# Shaping a minibinder against pyridoxamine 5'-phosphate oxidase

The target was pyridoxamine 5'-phosphate oxidase from Prauserella marina. Its site consisted of a helix bearing hydrophobic and charged side chains, together with neighbouring strands, loops and part of another helix.

Target sequence: MEQVDDRTALRLLSSVAYGRLAYSRHALPTIRPVNHLLDNGNILVYSRIDDGLDGAAGQIVAYEADSIGTAGELDWNVVVTGKAQLVGDDLAAAWFTKLLGIGAGPEPGTVLRISAELVAGYALPGEPG

Starting binder, 86 residues: MSLVQRSIRLMANPKRPEEVRRAIELIEEGGDRFADEYIEYLKENGNPGQRRLAEEYERDPEALYEVLEELKEIARKLEERLRRRQ

Here is the predicted structure of the unmutated complex.
């Protein structure tokens, strides 16, 4: 695989709907599969089953997405590293919950925002960006 | 940039009530255009569940416009909260 530029990497990341969030919990590495949306250089992540996603808040995290789920092959992968912050106001989180159809019912889901501070993308030669 | 993407940007980390007011205005002034762009947004950017949701909204415009009203109502509450914090 060869490295692609940040714009191409982010396009590849946005072509799939989910990835893996890596963060620390009690000094141990933890990985959670989550859904995402790309938002103008930031990644909004959310889960239909909200069991501790807020634990990543305040950390520098890694977020990985790849082609395996859609293509069955590792044709590309992207890792974004950056600070994770909760969508801080519960009303803003409720707005995204309603917009995206997550969480169903009256309770807001957890939405985490990751700043794309470092982007590392790799793709097979000729892979569409 | 679509009206929906602009609203998402404004709602992702609003610092001032004017940003939230602007997101509300995009929905209100957009009308049917916002509704159409929202369906397309879910189809183009969504997971399979969100793509199915978009198809449901195509079949049930009343449900779609109810969601748009709910989005505005939630945003109005956020706008008011931010004004009180200023």

Every structure and binding verdict here was computed, not measured. Each mutant was made from the best design so far, called the parent. Residues belong to the binder unless marked as the target's.

## Around the end of binder helix 1

The first mutant carried N13G, which removed a loop side chain that only grazed target R113. In our computational screen, it was predicted to leave binding about the same. G13 made no lasting target contact, suggesting that the asparagine had contributed little. The edit was not kept.

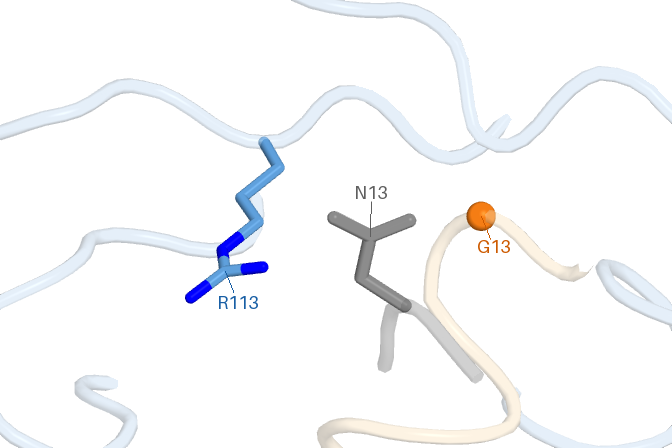
N13G beside target R113, with the old side chain in gray, the new one in orange and the target in blue. Only one of the repeated predictions is pictured each time, with dashes for its possible hydrogen bonds; the text follows the consensus of the predictions, so the two can differ.

A12Y enlarged a helix 1 alanine that lightly touched target D39, V87, F96 and R113. With this edit, the predicted verdict for binding was improvement. Y12 hydrogen-bonded to target D39, nestled against target L44, V87, F96 and R113, and formed a backbone-to-backbone hydrogen bond with target G88. Y41 and N47 also gained hydrogen bonds. The ring probably filled a partly hydrophobic space that alanine had left open, with a polar partner close at hand. This mutant became the parent.

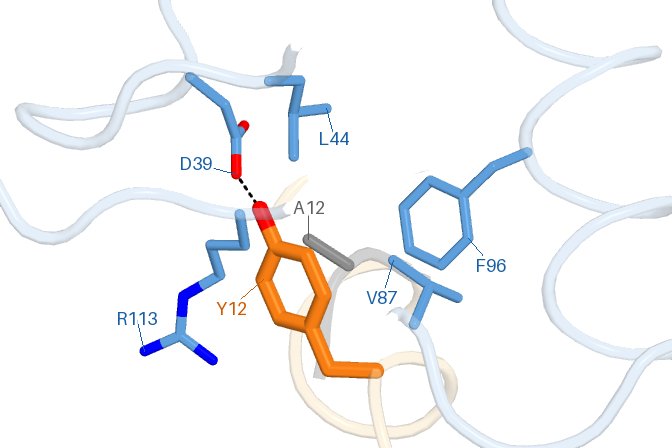
A12Y among target D39, L44, V87, F96 and R113.

## Binder helix 3 and the following loop

Y38F removed the hydroxyl from a tyrosine that lay against target L99 and hydrogen-bonded to its backbone. For this binder, the edit was modelled as binding-neutral. F38 still rested on target L99, so the hydrogen bond appeared dispensable. The parent kept Y38.

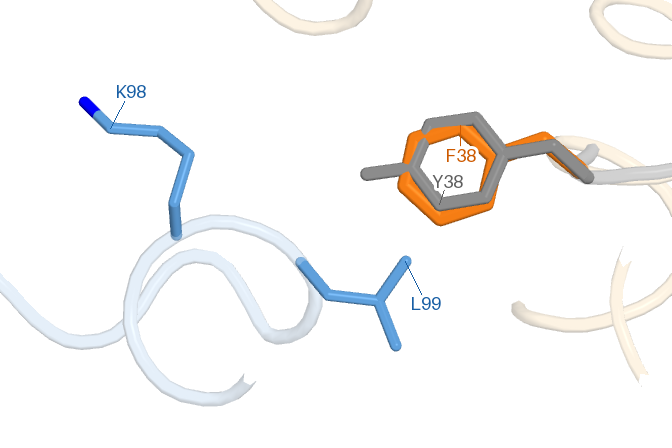
Y38F with target K98 and L99.

N47D charged a loop residue that touched target A17 and hydrogen-bonded to target Y46 and the backbone of target H36. Predicted affinity afterwards was essentially unchanged. D47 kept the bond to target Y46 and traded the other contacts for a salt bridge with target R48, while neighbouring packing shifted. Gains and losses may have cancelled, and N47 stayed.

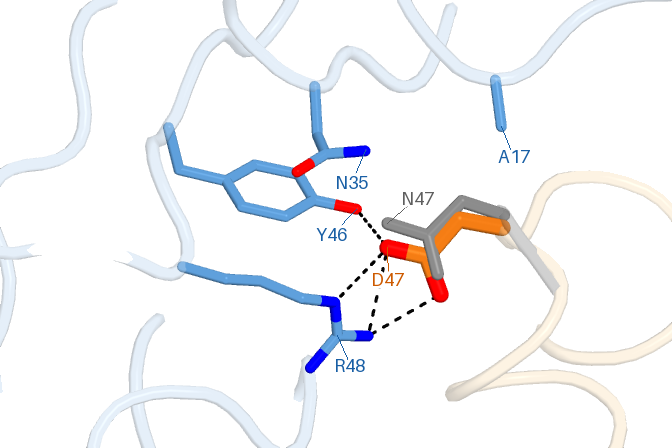
N47D near target A17, N35, Y46 and R48, with the parent overlaid on the mutant's pose.

## Along the target helix and its neighbouring strands

I74M altered a helix 5 residue seated against target A94, W95 and K98. The screen predicted no real change in binding. The more flexible methionine reached the same partners, although S7, V67 and K77 lost their packing on the target helix. The edit was set aside.

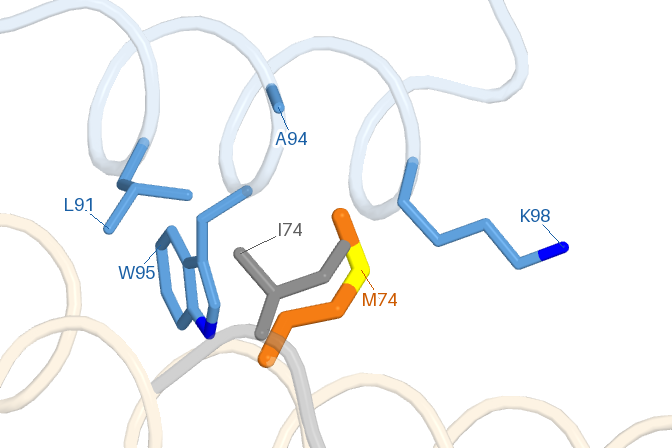
I74M facing target L91, A94, W95 and K98.

I74L offered that same patch a differently branched side chain. The computed verdict was again no change. L74 touched target A94 and W95 but no longer target K98. The position seemed to accept various hydrophobic residues of similar size, and isoleucine remained.

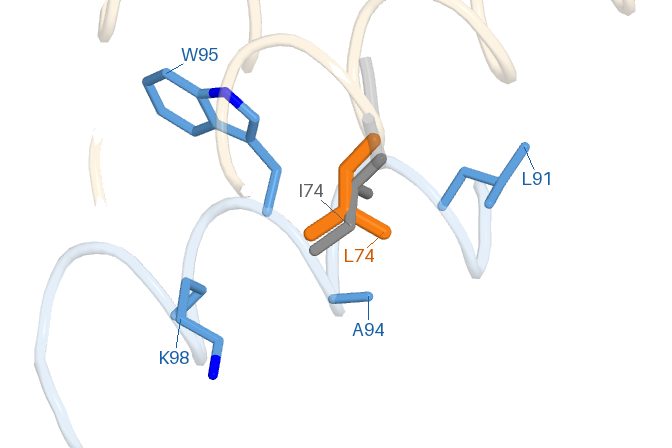
I74L alongside target L91, A94, W95 and K98.

The next mutant combined Q5M and E70N. Q5, in helix 1, brushed target N40, while E70, in helix 5, packed and formed a salt bridge with target K98. Together, the edits were predicted to hinder binding. M5 settled against target N40, N70 touched target K98 without the charge pairing, and Y41 lost its packing on target D39. Either edit could have been responsible, and neither was kept.

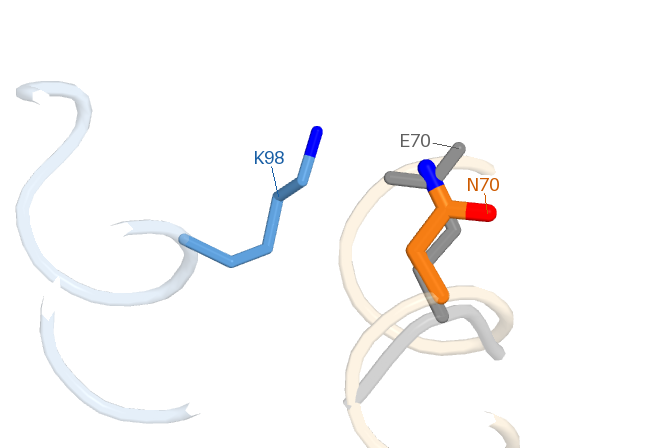
E70N next to target K98.

Y41W enlarged a helix 3 residue that leaned on target D39 and hydrogen-bonded to it. Computed affinity stayed about level. W41 preserved both interactions and also reached target L37, L99 and L100, while L78 lost contact with target D89. The contacts did not explain why broader packing brought no benefit. Y41 was retained.

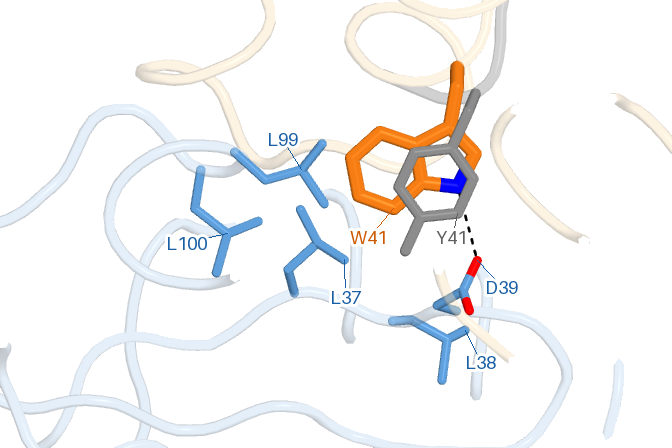
Y41W among target L37, L38, D39, L99 and L100.

E70A shortened the glutamate paired with target K98. In the screen, binding was predicted to hold steady. A70 still touched the lysine, so the salt bridge seemed expendable, as surface charge pairs often are. This cast suspicion on Q5M in the earlier double mutant, without excluding a cost specific to asparagine at position 70. The parent kept E70.

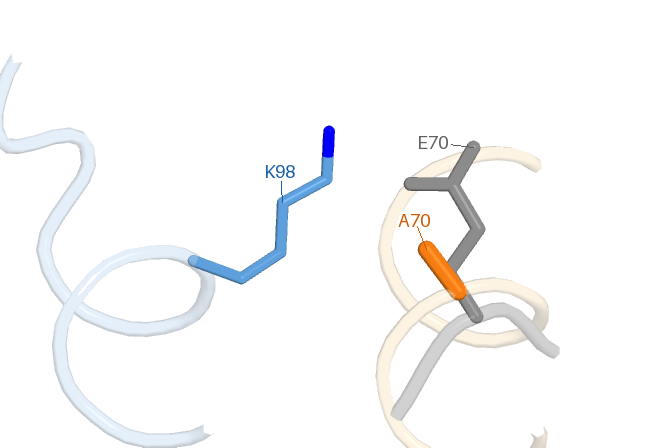
E70A beside target K98.

Q5V replaced only the glutamine that skimmed target N40. With valine there, the predicted verdict was impairment. V5 had no stable target contact, and Y12 lost its packing on target V87. That loss also occurred with the neutral N47D and E70A, so it explained little. Valine's β-branched shape suits helices poorly and may have unsettled helix 1, though this would not apply to methionine. Q5 stayed.

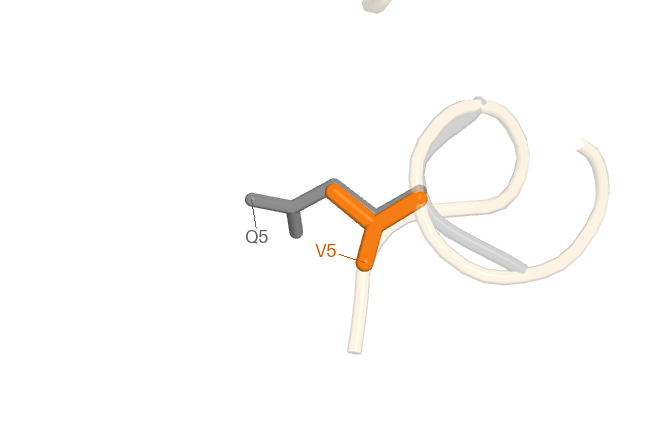
Q5V with the parent overlaid on the mutant's pose and no target residue near enough to draw.

Y38I and L71F came together. Y38 lay against target L99 and bonded to its backbone, while L71, in helix 5, sat among target W95, K98 and L99. The pair was modelled as hindering binding. I38 scarcely reached target L99, and F71 kept a backbone hydrogen bond to target W95 but stopped packing against it. A poorer hydrophobic fit at either position could have been the cause, and both edits were dropped.

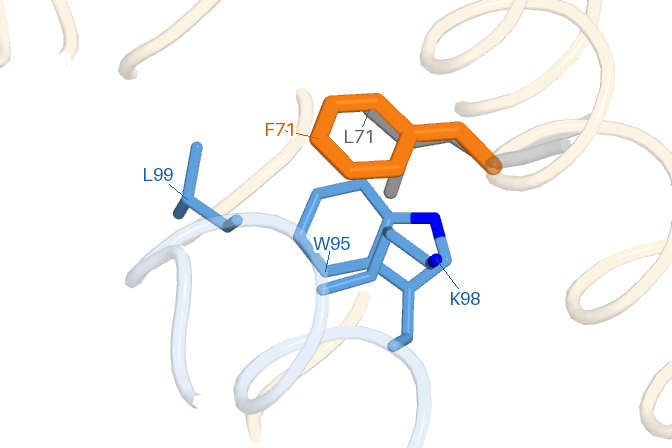
L71F with target W95, K98 and L99.

## Binder helices 1, 2 and 4

R9E and M11L both changed helix 1, where R9 had no persistent target contact and M11 rested on target W95 and F96. Predicted affinity after these edits improved. E9 formed a salt bridge with target R113, despite lying near the like charge of target D39. L11 packed against target W95, and Y12 gained a hydrogen bond to the backbone of target Q85. The charge reversal may have suited the nearby arginine, or leucine may have steadied the packing, but their effects were not separated. Both passed into the new parent.

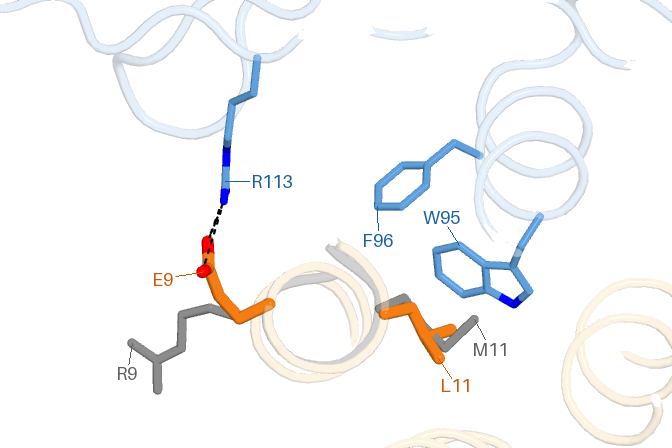
M11L and R9E near target W95, F96 and R113.

Q50T shortened a helix 4 residue that touched target L100 and hydrogen-bonded to its backbone. Our screen predicted stronger binding. T50 kept the packing without the bond. Elsewhere, G46 gained a backbone-to-backbone hydrogen bond with target L38, N47 reached target L37 and Y41 reached target L100, while the bonds from Y12 to target Q85 and from N47 to target Y46 disappeared. The smaller side chain perhaps let the adjoining loop settle against the target strand. This mutant became the parent.

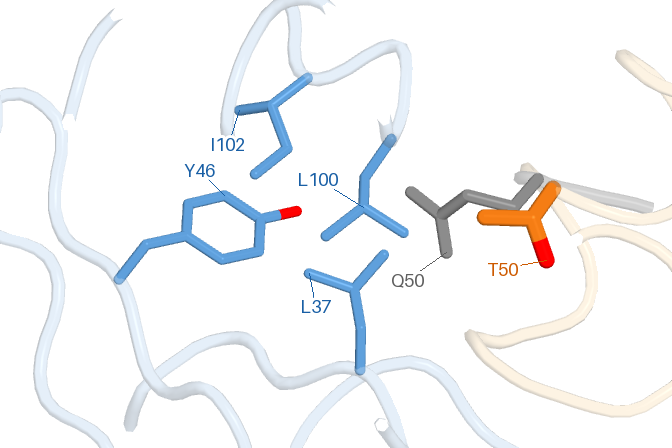
Q50T among target L37, Y46, L100 and I102.

I27K and P48L changed a helix 2 isoleucine that grazed target W95 and a helix 4 proline lying on target S15 and V16. For this binder, they were predicted to hinder binding severely. K27 made no lasting target contact, and L48 only brushed target S14. N47 lost its contact with target A17, and R51 its bond to the backbone of target S14. Removing proline may have loosened the start of helix 4, or lysine may have disturbed the binder's own packing. Neither was kept.

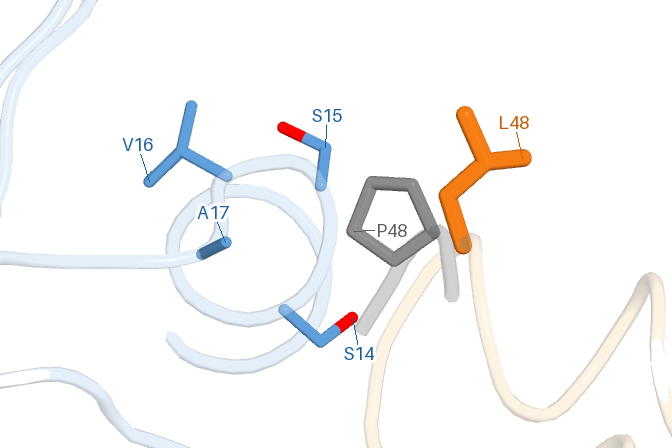
P48L beside target S14, S15, V16 and A17.

## Where binder helices 1 and 5 meet the target

Y12E was paired with R81K. Y12 bonded to target D39 and lay among target L44, V87, F96 and R113, while R81, in helix 5, touched target L91 and formed salt bridges with target D89 and D90. Modelled affinity was reduced. E12 paired with target R113 but lost target D39, L44 and V87, and E9 lost its own salt bridge. Since K81 preserved the arginine's partners, the missing ring was the likelier cause, though it was not isolated. The parent stood.

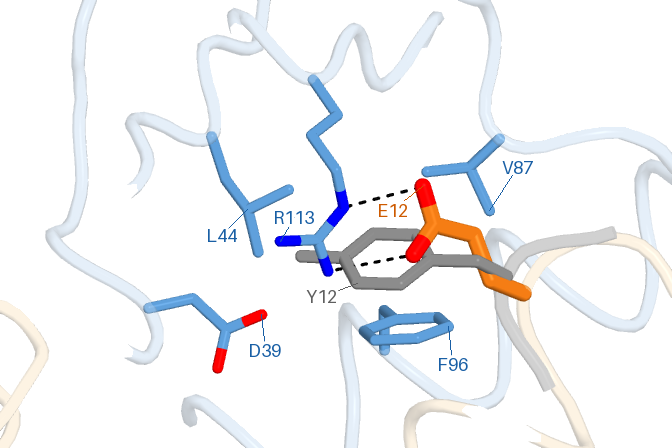
Y12E among target D39, L44, V87, F96 and R113.

L71K put a charge on the position nestled among target W95, K98 and L99. The computed verdict was a large impairment of binding. K71 kept those neighbours, but S7, V67 and K77 lost their target packing. The neutral I74M had shed the same contacts, so the cost more plausibly came from burying a positive charge in a hydrophobic patch beside target K98. The edit was discarded.

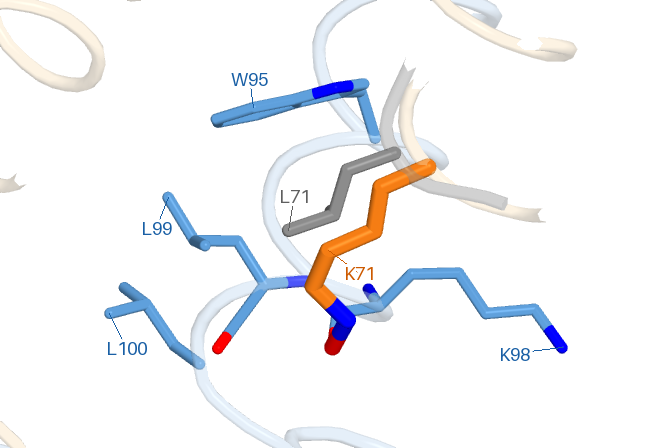
L71K facing target W95, K98, L99 and L100.

## What this target wants from a binder

The best design carried A12Y, R9E, M11L and Q50T, and was predicted to bind far better than the start.

Final sequence: MSLVQRSIELLYNPKRPEEVRRAIELIEEGGDRFADEYIEYLKENGNPGTRRLAEEYERDPEALYEVLEELKEIARKLEERLRRRQ

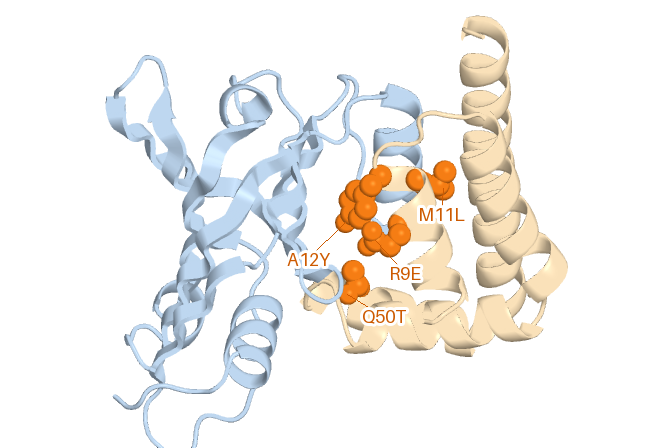
The final complex, with the target in pale blue, the binder in pale orange and side chains differing from the start as orange spheres.

The predictions favored hydrophobic coverage of the target helix around its W95, F96 and L99, supplied by I8, L11, Y38, L71 and I74. Leucine was preferred at position 71, whereas position 74 also accepted methionine or leucine, and positions 38 and 41 each tolerated another aromatic ring. The individually supported gains were tyrosine at position 12, reaching both hydrophobic residues and target D39, and threonine at position 50, beside target L100. Glutamate at 9 and leucine at 11 were favored as a pair. R81 and R85 complemented target D89, although the need for their charge went untested.

Above all, the predictions argued against lysine at position 71 and against combining I27K with P48L. They also disfavored valine at position 5 and the pairs Q5M with E70N, Y38I with L71F, and Y12E with R81K. Extra contacts alone did not ensure a predicted gain, and a side chain's fit to its surroundings appeared to matter more than preserving every hydrogen bond or salt bridge.